A lysine on a helix of protein translation factor SUI1 homolog marked the site in this study, with a nanobody's first two binding loops converging on it. Around it lay acidic side chains, a hydrophobic patch and the target's N-terminal loop. Every structure and every effect on binding described here was computed, and none was measured.

The target sequence was: MSDLDIQIPTAFDPFAEANAGDSGAAAGSKDYVHVRIQQRNGRKSLTTVQGLKKEFSYNKILKDLKKEFCCNGTVVQDPELGQVIQLQGDQRKNVSNFLVQAGIVKKEHIKIHGF

The starting nanobody, numbered sequentially rather than by an antibody scheme, was: QVQLVESGGGMVQPGGSLRLSCAASGFTIDDYSMSWVRRAPGKGPEWVSTIYRYSGRPSYADSVKGRFTISRDNAKNTLYLQMNSLKPEDTALYYCTAETPSLRYGGVYYVLYWGQGTQVTVSS

Computed backbone of the complex, before any changes:
């Protein structure tokens, strides 16, 4: 009867993508993903996300972040940091929650910076 | 119309190999985490393997590691499962699935789309 009873077995975590013994968050200190806010004169603040692993598709992550938070954003190339995701506004909590829940970053490997 | 169609199942002797295919229409498989789930006779569903949306990395259940390989061909919009060294306990109906990571469901992830399944029988 319940044709929509499509629960995945408990041994399964299809969204725990960050995981599995790989060693490497990209640069930044100690393999952390860094979530920061930048304030700019006369402009709205930006949230930046730095240190995601190179094998992730930053464009797919950005697409989902913009959709989930209804905000503008872009991926920029930084000479020292590599690719950095920028989101309009203070999205630090939102993006950190998304990255953990989507399995992109383990909770213990993400740092949220104050100002 | 969304559709997932599995194929490539059949009867095979222990130690044999099969390659399952899952052709998707109505959506782009590269936009989802794609999985294989199997259901043996008289048992509930068992997760087999996933290829993840953001990284493209595979993951496998312990019971199939080293024997099964998940892959996808985005140009053909098709997911594959190469199954080697098959055992009688691999006998099951194999389903292809697409899953959402959306926070809109309160952080609960679930399967959006299922195929109808393809039968794999390992015996005799």
């Amino acid at each position: 009867m319940s044709d929509l009873d499509i629960q995945i077995p408990t041994a399964f975590d299809p969204f725990a993508e960050a995981n599995a013994g790989d060693s490497g968050a990209a640069a930044g200190s100690k393999d952390y993903v860094h979530v920061r806010i930048q304030q700019r004169n006369g402009r709205k603040s930006l949230t930046t996300v730095q240190g995601l692993k190179k094998e992730f598709s930053y464009n797919k992550i950005l697409k989902d972040l913009k959709k989930e938070f209804c905000c503008n954003g872009t991926v920029v190339q930084d000479p020292e940091l590599g690719q950095v995701i920028q989101l309009q506004g203070d999205q630090r909590k939102n993006v950190s929650n998304f990255l953990v829940q989507a399995g992109i970053v383990k909770k213990e490997h993400i740092k949220i910076h104050g100002f | 119309q969304v559709q997932l169609v599995e194929s490539g199942g059949g009867m095979v002797q222990p130690g044999g190999s099969l390659r399952l295919s899952c052709a998707a229409s109505g959506f782009t498989i590269d936009d989802y985490s794609m999985s294989w789930v199997r259901r043996a006779p008289g048992k509930g569903p068992e997760w087999v393997s996933t290829i993840y949306r953001y990284s493209g990395r595979p993951s496998y259940a312990d019971s199939v590691k080293g024997r099964f390989t998940i892959s996808r061909d985005n140009a053909k919009n098709t997911l594959y499962l190469q199954m080697n060294s098959l055992k009688p306990e691999d006998t099951a109906l194999y389903y292809c699935t697409a899953e959402t990571p959306s926070l809109r469901y309160g952080g609960v992830y679930y399967v959006l789309y299922w195929g109808q399944g393809t039968q794999v029988t390992v015996s005799s």

The lysine, target K60, formed a salt bridge with binder D30 in CDR1. In CDR2, binder R53 paired with target D64, while Y54 lay among target E17, F56, K60, I61, D64 and I104. Each mutant was compared with the parent sequence, meaning the best design up to that point.

The first mutant changed R to G at position 53, T to V at 100, Y to P at 109 and Y to R at 110. The predicted outcome was a loss of affinity. No reliable bound structure emerged. Glycine could not keep the salt bridge to target D64, nor proline the hydrogen bond to the backbone of target A102, although neither loss was tested alone.

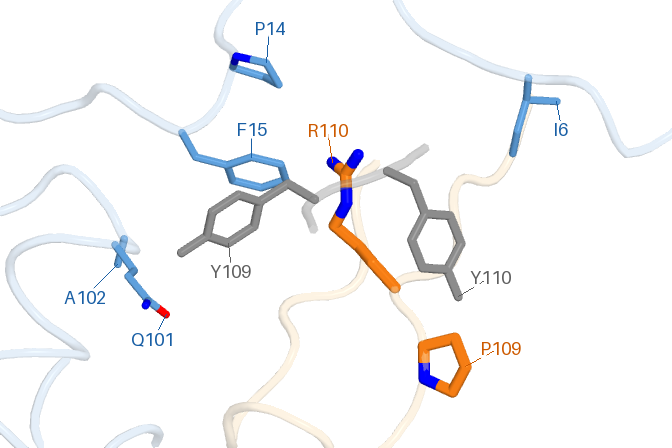
Y to P at 109 and Y to R at 110 are overlaid on the parent pose, with old side chains gray, new ones orange and target residues, including P14, Q101 and A102, blue. Throughout, dashed lines are the polar contacts of just the one model drawn; the discussion ignores those that don't recur across predictions.

The second mutant changed S to L at position 33, Y to K at 52, Y to H at 54 and V to Y at 111. Of the two, parent and mutant, the parent was the better predicted binder. The mutant could not be placed with confidence, perhaps because it lacked both CDR2 tyrosines that had rested against target E17.

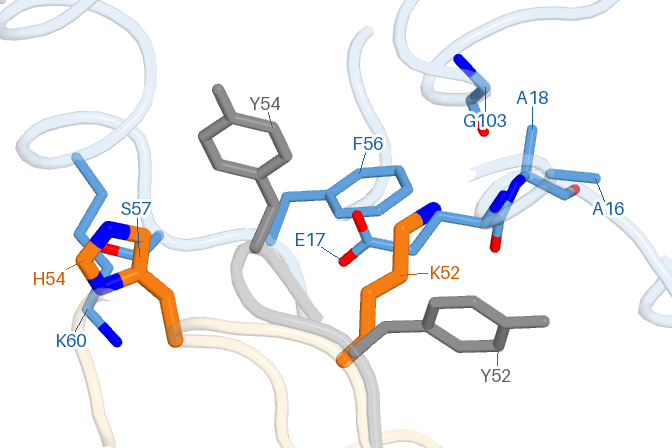
Y to H at 54 and Y to K at 52 are overlaid on the parent pose near target E17, F56 and K60.

Changing R to K at position 53 and S to R at 55 was expected to leave the parent the better binder. The resulting pose was uncertain. Lysine preserved the charge facing target D64, but arginine put a long side chain where a small serine had hydrogen-bonded to target E17 and touched F56. Crowding was one possible cause.

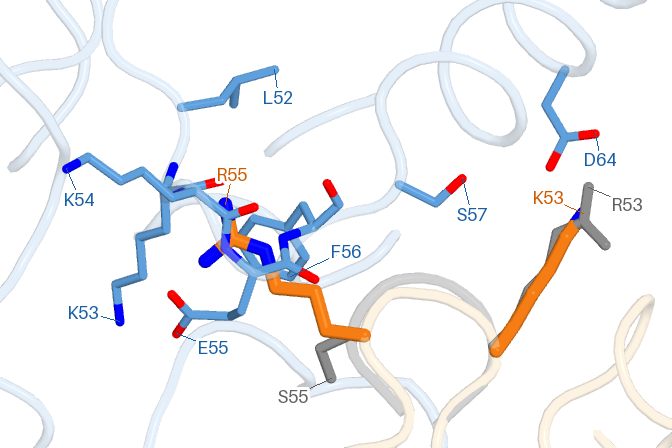
S to R at 55 and R to K at 53 are overlaid on the parent pose near target E55, F56 and D64.

The next mutant changed Y to S at position 52, Y to A at 54, T to V at 100 and Y to M at 109. Its predicted binding trailed the parent's. Three tyrosines that had hydrogen-bonded to the target disappeared together, and no dependable pose showed anything replacing them.

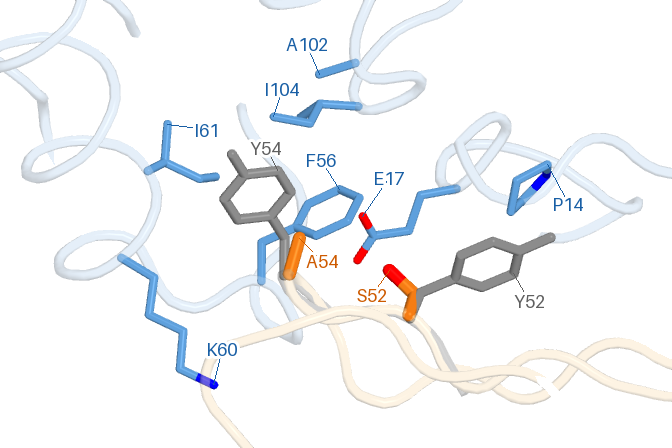
Y to A at 54 and Y to S at 52 are overlaid on the parent pose near target E17, F56 and I61.

With Y to R at position 52, P to L at 101 and S to R at 102, computed binding came out weaker than the parent's. Arginines might have seemed suited to the nearby target E17 and E68, yet no convincing complex formed. An opposite charge nearby was no guarantee of a salt bridge.

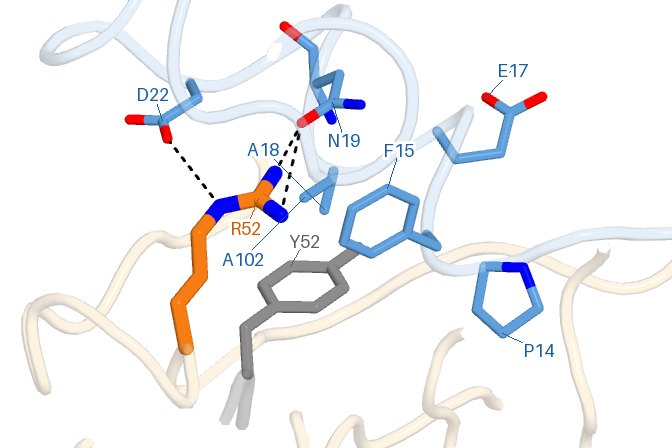
Y to R at 52 is shown near target P14, E17 and D22.

Another mutant changed Y to D at position 52, R to V at 53, P to F at 101 and V to T at 111. The predicted outcome was lower affinity. Its placement was unreliable, but charge offered a plausible reason: an acid had been added near target E17 and the partner of target D64 removed.

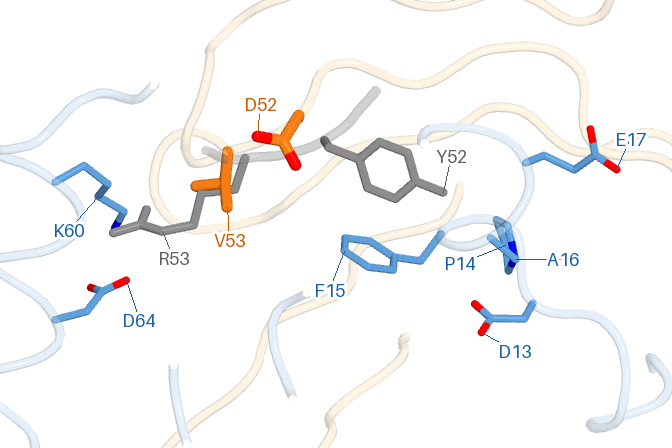
Y to D at 52 and R to V at 53 are shown near target D13, E17 and D64.

Next came S to N at position 35, Y to H at 54, R to S at 57 and R to Y at 104. Between parent and mutant, the prediction favored the parent. The mutant had no well-defined pose. Of the replaced residues, only Y54 had made substantial target contact, so the smaller, more polar histidine was a suspect, though an unproven one.

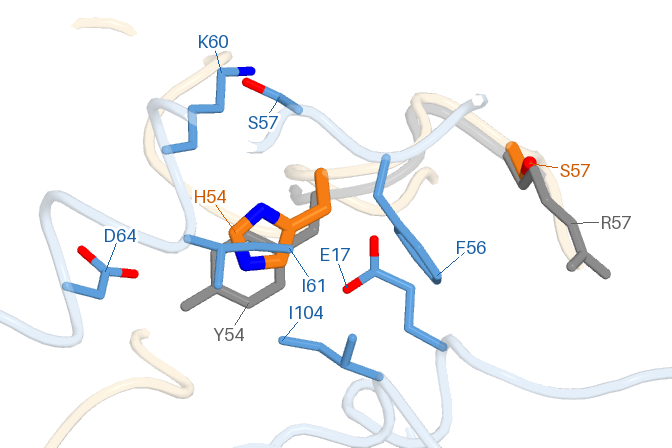
Y to H at 54 and R to S at 57 are overlaid on the parent pose near target F56, I61 and D64.

Changing S to D at position 33, R to V at 53, P to F at 101 and V to P at 111 was expected to leave the parent ahead. This mutant also lacked a trustworthy pose. It had given up both the charge that paired with target D64 and the valine that rested on target I8.

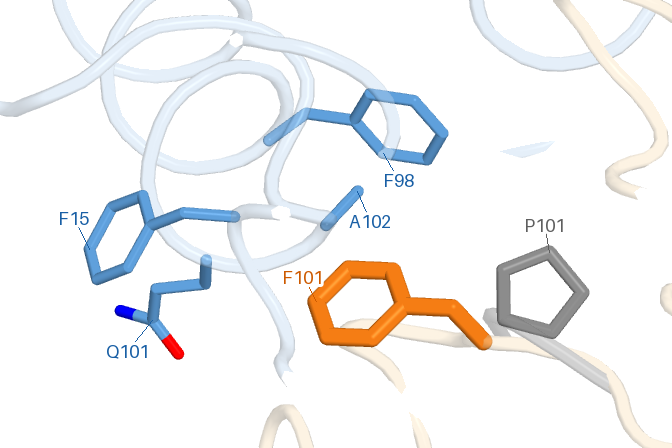
P to F at 101 is shown near target F15, F98, Q101 and A102.

Still built on the starting sequence, the next mutant changed P to F at position 101, Y to L at 105 and Y to I at 109, all in CDR3. Its predicted binding surpassed the parent's. Where proline had made no steady contact, binder F101 lay against target F98, Q101 and A102. Position 109 traded its hydrogen bond for packing against target F12 and P14, while 105 stayed out of contact. Binder L103 and R104 also gained hydrogen bonds with target E68. Burying more hydrophobic surface probably helped, although F101 had not rescued two earlier mutants. All three changes were carried forward.

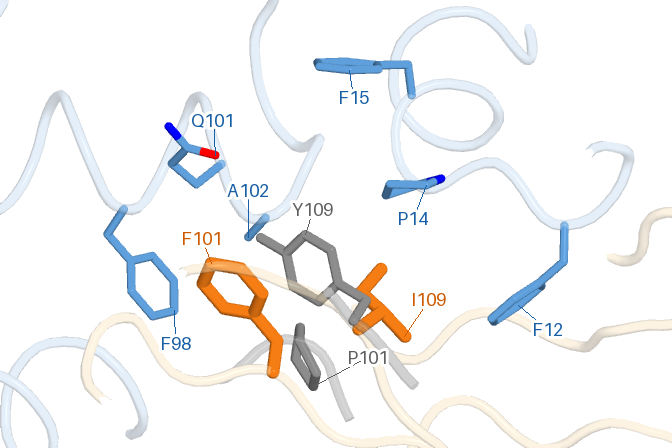
Y to I at 109 and P to F at 101 are shown near target F12, P14, F98 and A102.

With D to E at position 30 and S to Y at 35, modelled binding came out weaker than the new parent's. The longer acid kept the salt bridge to target K60, but the pose shifted and the backbone hydrogen bond from position 30 vanished. Binder R53 also lost part of its hold on K60, and Y35 found no steady contact. Either change could have caused the shift.

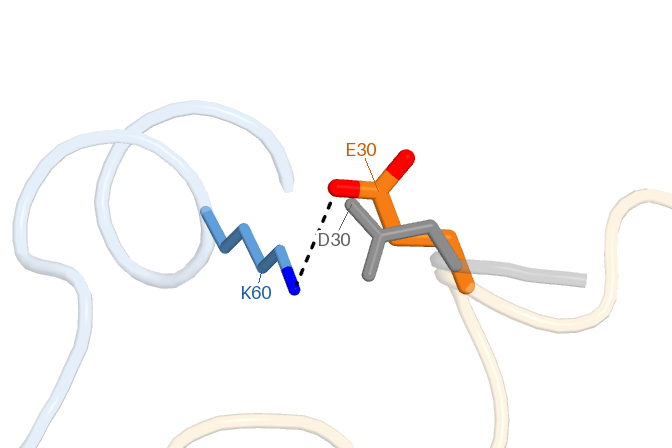
D to E at 30 is shown beside target K60.

The following mutant changed D to S at position 31 and R to N at 53. The predicted outcome was a large loss of affinity. In the parent, these residues had formed salt bridges with target K63 and D64, respectively. Neutralizing both left no credible pose, suggesting that complementary charges helped locate the binder on this helix.

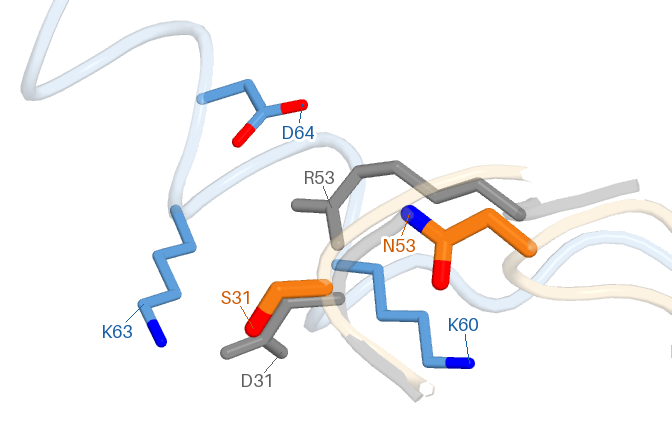
R to N at 53 and D to S at 31 are overlaid on the parent pose near target K60, K63 and D64.

Then came Y to W at position 52, R to K at 53, S to T at 55 and I to L at 109. Of the two sequences, the mutant was the better predicted binder. In a shifted pose, position 52 left target E17 and set its larger ring against F12, F56, G103 and I104. Binder K53 kept the salt bridge to target D64, showing that lysine could serve there. Binder T55 still touched target F56 but lacked serine's bonds to E17, and L109 only grazed target T10. New hydrophobic packing may have outweighed the lost contacts. All four changes entered the parent sequence.

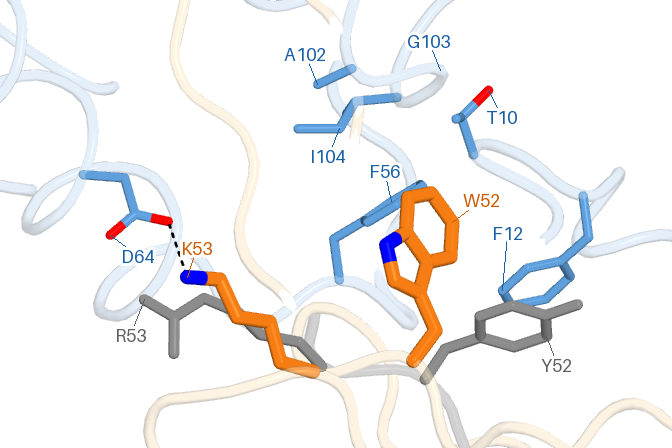
Y to W at 52 and R to K at 53 are shown near target F12, F56, D64 and I104.

Changing F to M at position 101 was expected to leave the parent the stronger binder. Methionine touched the same target residues, F98, Q101 and A102, so the contacts alone did not explain the difference. A flat, rigid ring may have fitted that surface better than a flexible chain.

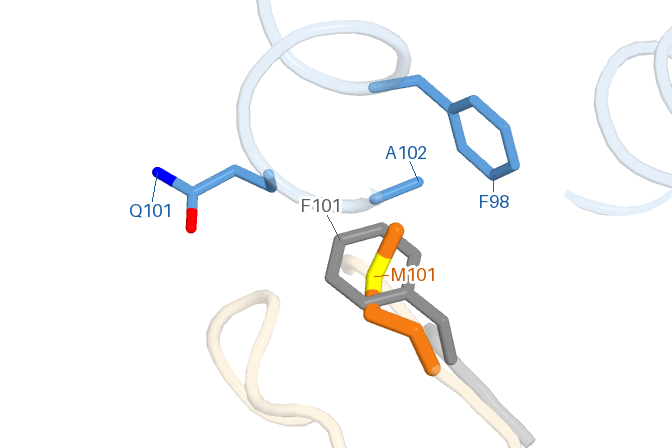
F to M at 101 is shown against target F98, Q101 and A102.

Another mutant changed Y to L at position 54, S to H at 102 and V to L at 111. Its predicted binding fell far behind the parent's. No reliable complex was found. Leucine lacked both the ring that had nestled among target F56, I61 and I104 and the hydroxyl that had bonded to D64. The serine that had bonded to target E68 was also gone, so the blame could not go to position 54 alone.

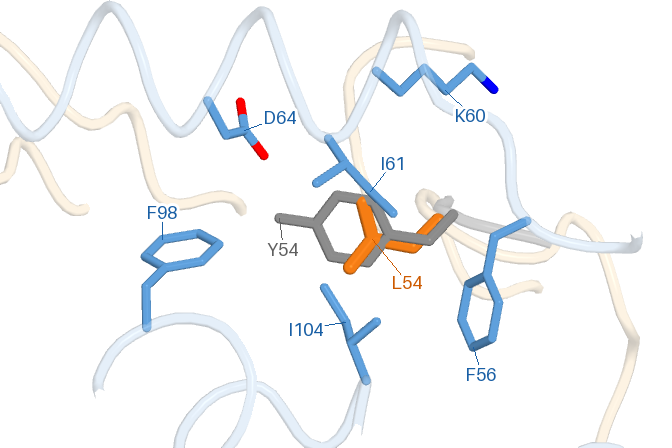
Y to L at 54 is overlaid on the parent pose near target F56, I61, D64 and I104.

With W to Y at position 52 and L to Y at 109, computed binding came out about equal to the parent's. The pose shifted, leaving binder Y52 on target F12 and E17, while S102 lost its bond to target E68. Binder Y109 packed against target P14 and A102 and hydrogen-bonded to the latter's backbone. Gains and losses apparently cancelled, and the parent was retained.

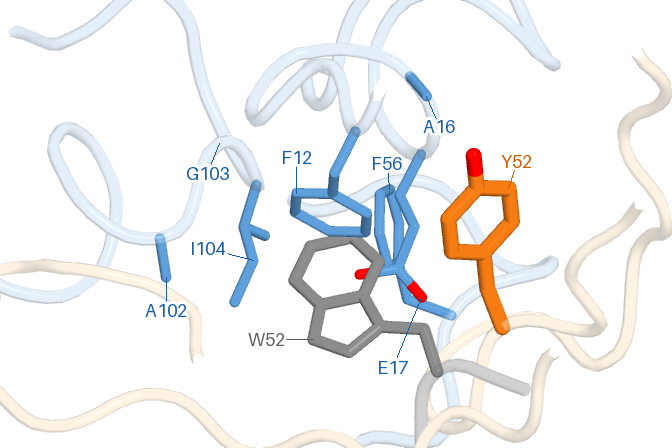
W to Y at 52 is shown near target F12, E17, F56 and I104.

The next mutant changed only W to Y at position 52. The predicted outcome was reduced affinity. Tyrosine lay against target P14 and F15, giving up tryptophan's contacts with F12, F56, G103 and I104. Read alongside the previous mutant, this suggested that binder Y109 had compensated for a cost at position 52.

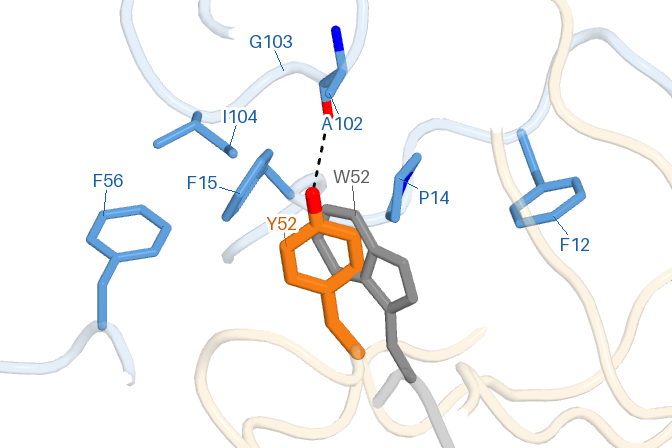
W to Y at 52 is shown near target F12, P14, F15 and F56.

Another mutant changed only W to N at position 52. Between parent and mutant, the prediction favored the mutant. Asparagine replaced the ring's packing with a hydrogen bond to the backbone of target A102. As the pose shifted, binder Y54 left target F56 for F98 and A102, and binder T55 reached target I104, although D31 lost its salt bridge to target K63. The compact amide may have let its neighbors settle more favorably, which would explain why size alone did not order the results here. N52 was carried forward.

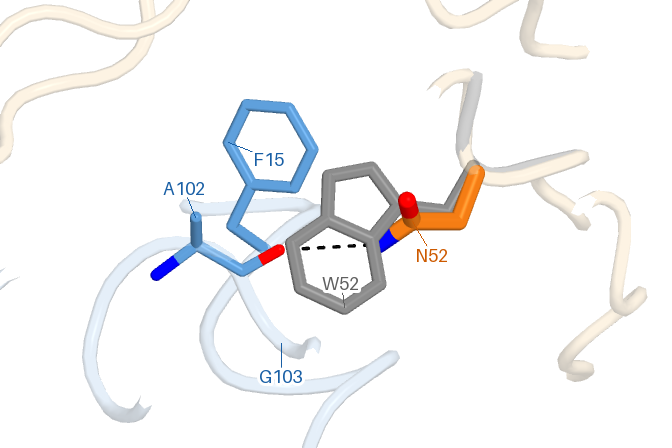
W to N at 52 is shown near target F15, A102 and G103, with the old binder overlaid on the new pose.

Changing I to L at position 29 and L to H at 109 was expected to yield a better binder than the parent. Position 29 made no steady target contact before or after. Position 109 moved from target P14 and F15 to F12 and A102, adding a hydrogen bond to the backbone of Q101. Like tyrosine, histidine offered a ring that could both pack and donate a hydrogen bond, though an indirect contribution from L29 could not be excluded. Both changes were kept.

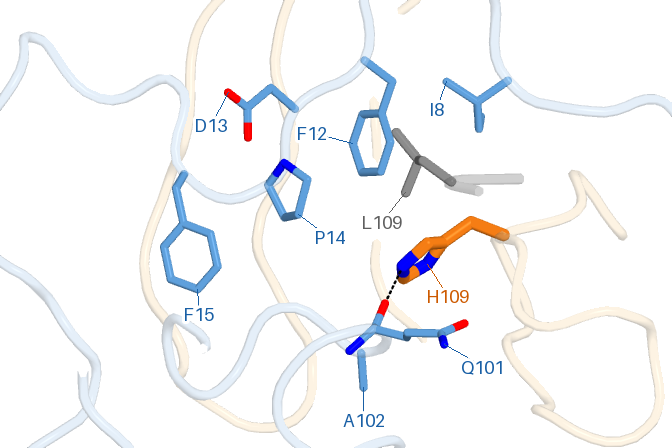
L to H at 109 is shown near target F12, P14, F15, Q101 and A102.

That mutant was the best design overall, with a confidently modelled interface and far better predicted binding than the start. Its sequence was: QVQLVESGGGMVQPGGSLRLSCAASGFTLDDYSMSWVRRAPGKGPEWVSTINKYTGRPSYADSVKGRFTISRDNAKNTLYLQMNSLKPEDTALYYCTAETFSLRLGGVHYVLYWGQGTQVTVSS

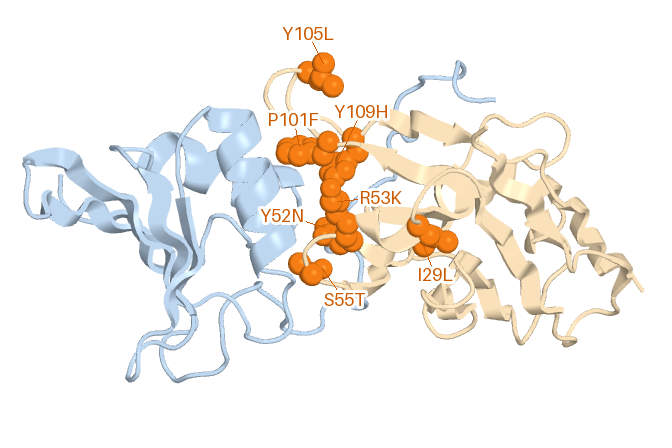
The whole final complex is shown with the target pale blue, the binder pale orange and side chains that differ from the start as orange spheres.

Taken together, the predictions favored a binder that matched the charges on the target's helix, with aspartate at position 30 facing target K60 and lysine or arginine at 53 facing target D64. They favored tyrosine at 54, which combined broad packing with a hydrogen bond to that same aspartate. Beside it, asparagine at 52, bonding to the target backbone, did better than tryptophan, which in turn beat tyrosine.

In CDR3, the predictions favored phenylalanine at 101 against target F98 and A102, with binder L103 packing alongside and positions 102 to 104 hydrogen-bonding to target E68. A ring able to donate a hydrogen bond appeared to suit 109, while framework P45, W47 and W114 gave the target's N-terminal loop a hydrophobic surface to rest on. The changes to avoid were swapping the ring at 101 for methionine and, on the evidence of combined changes only, lengthening the acid at 30, removing the positive charge at 53 or replacing the tyrosine at 54.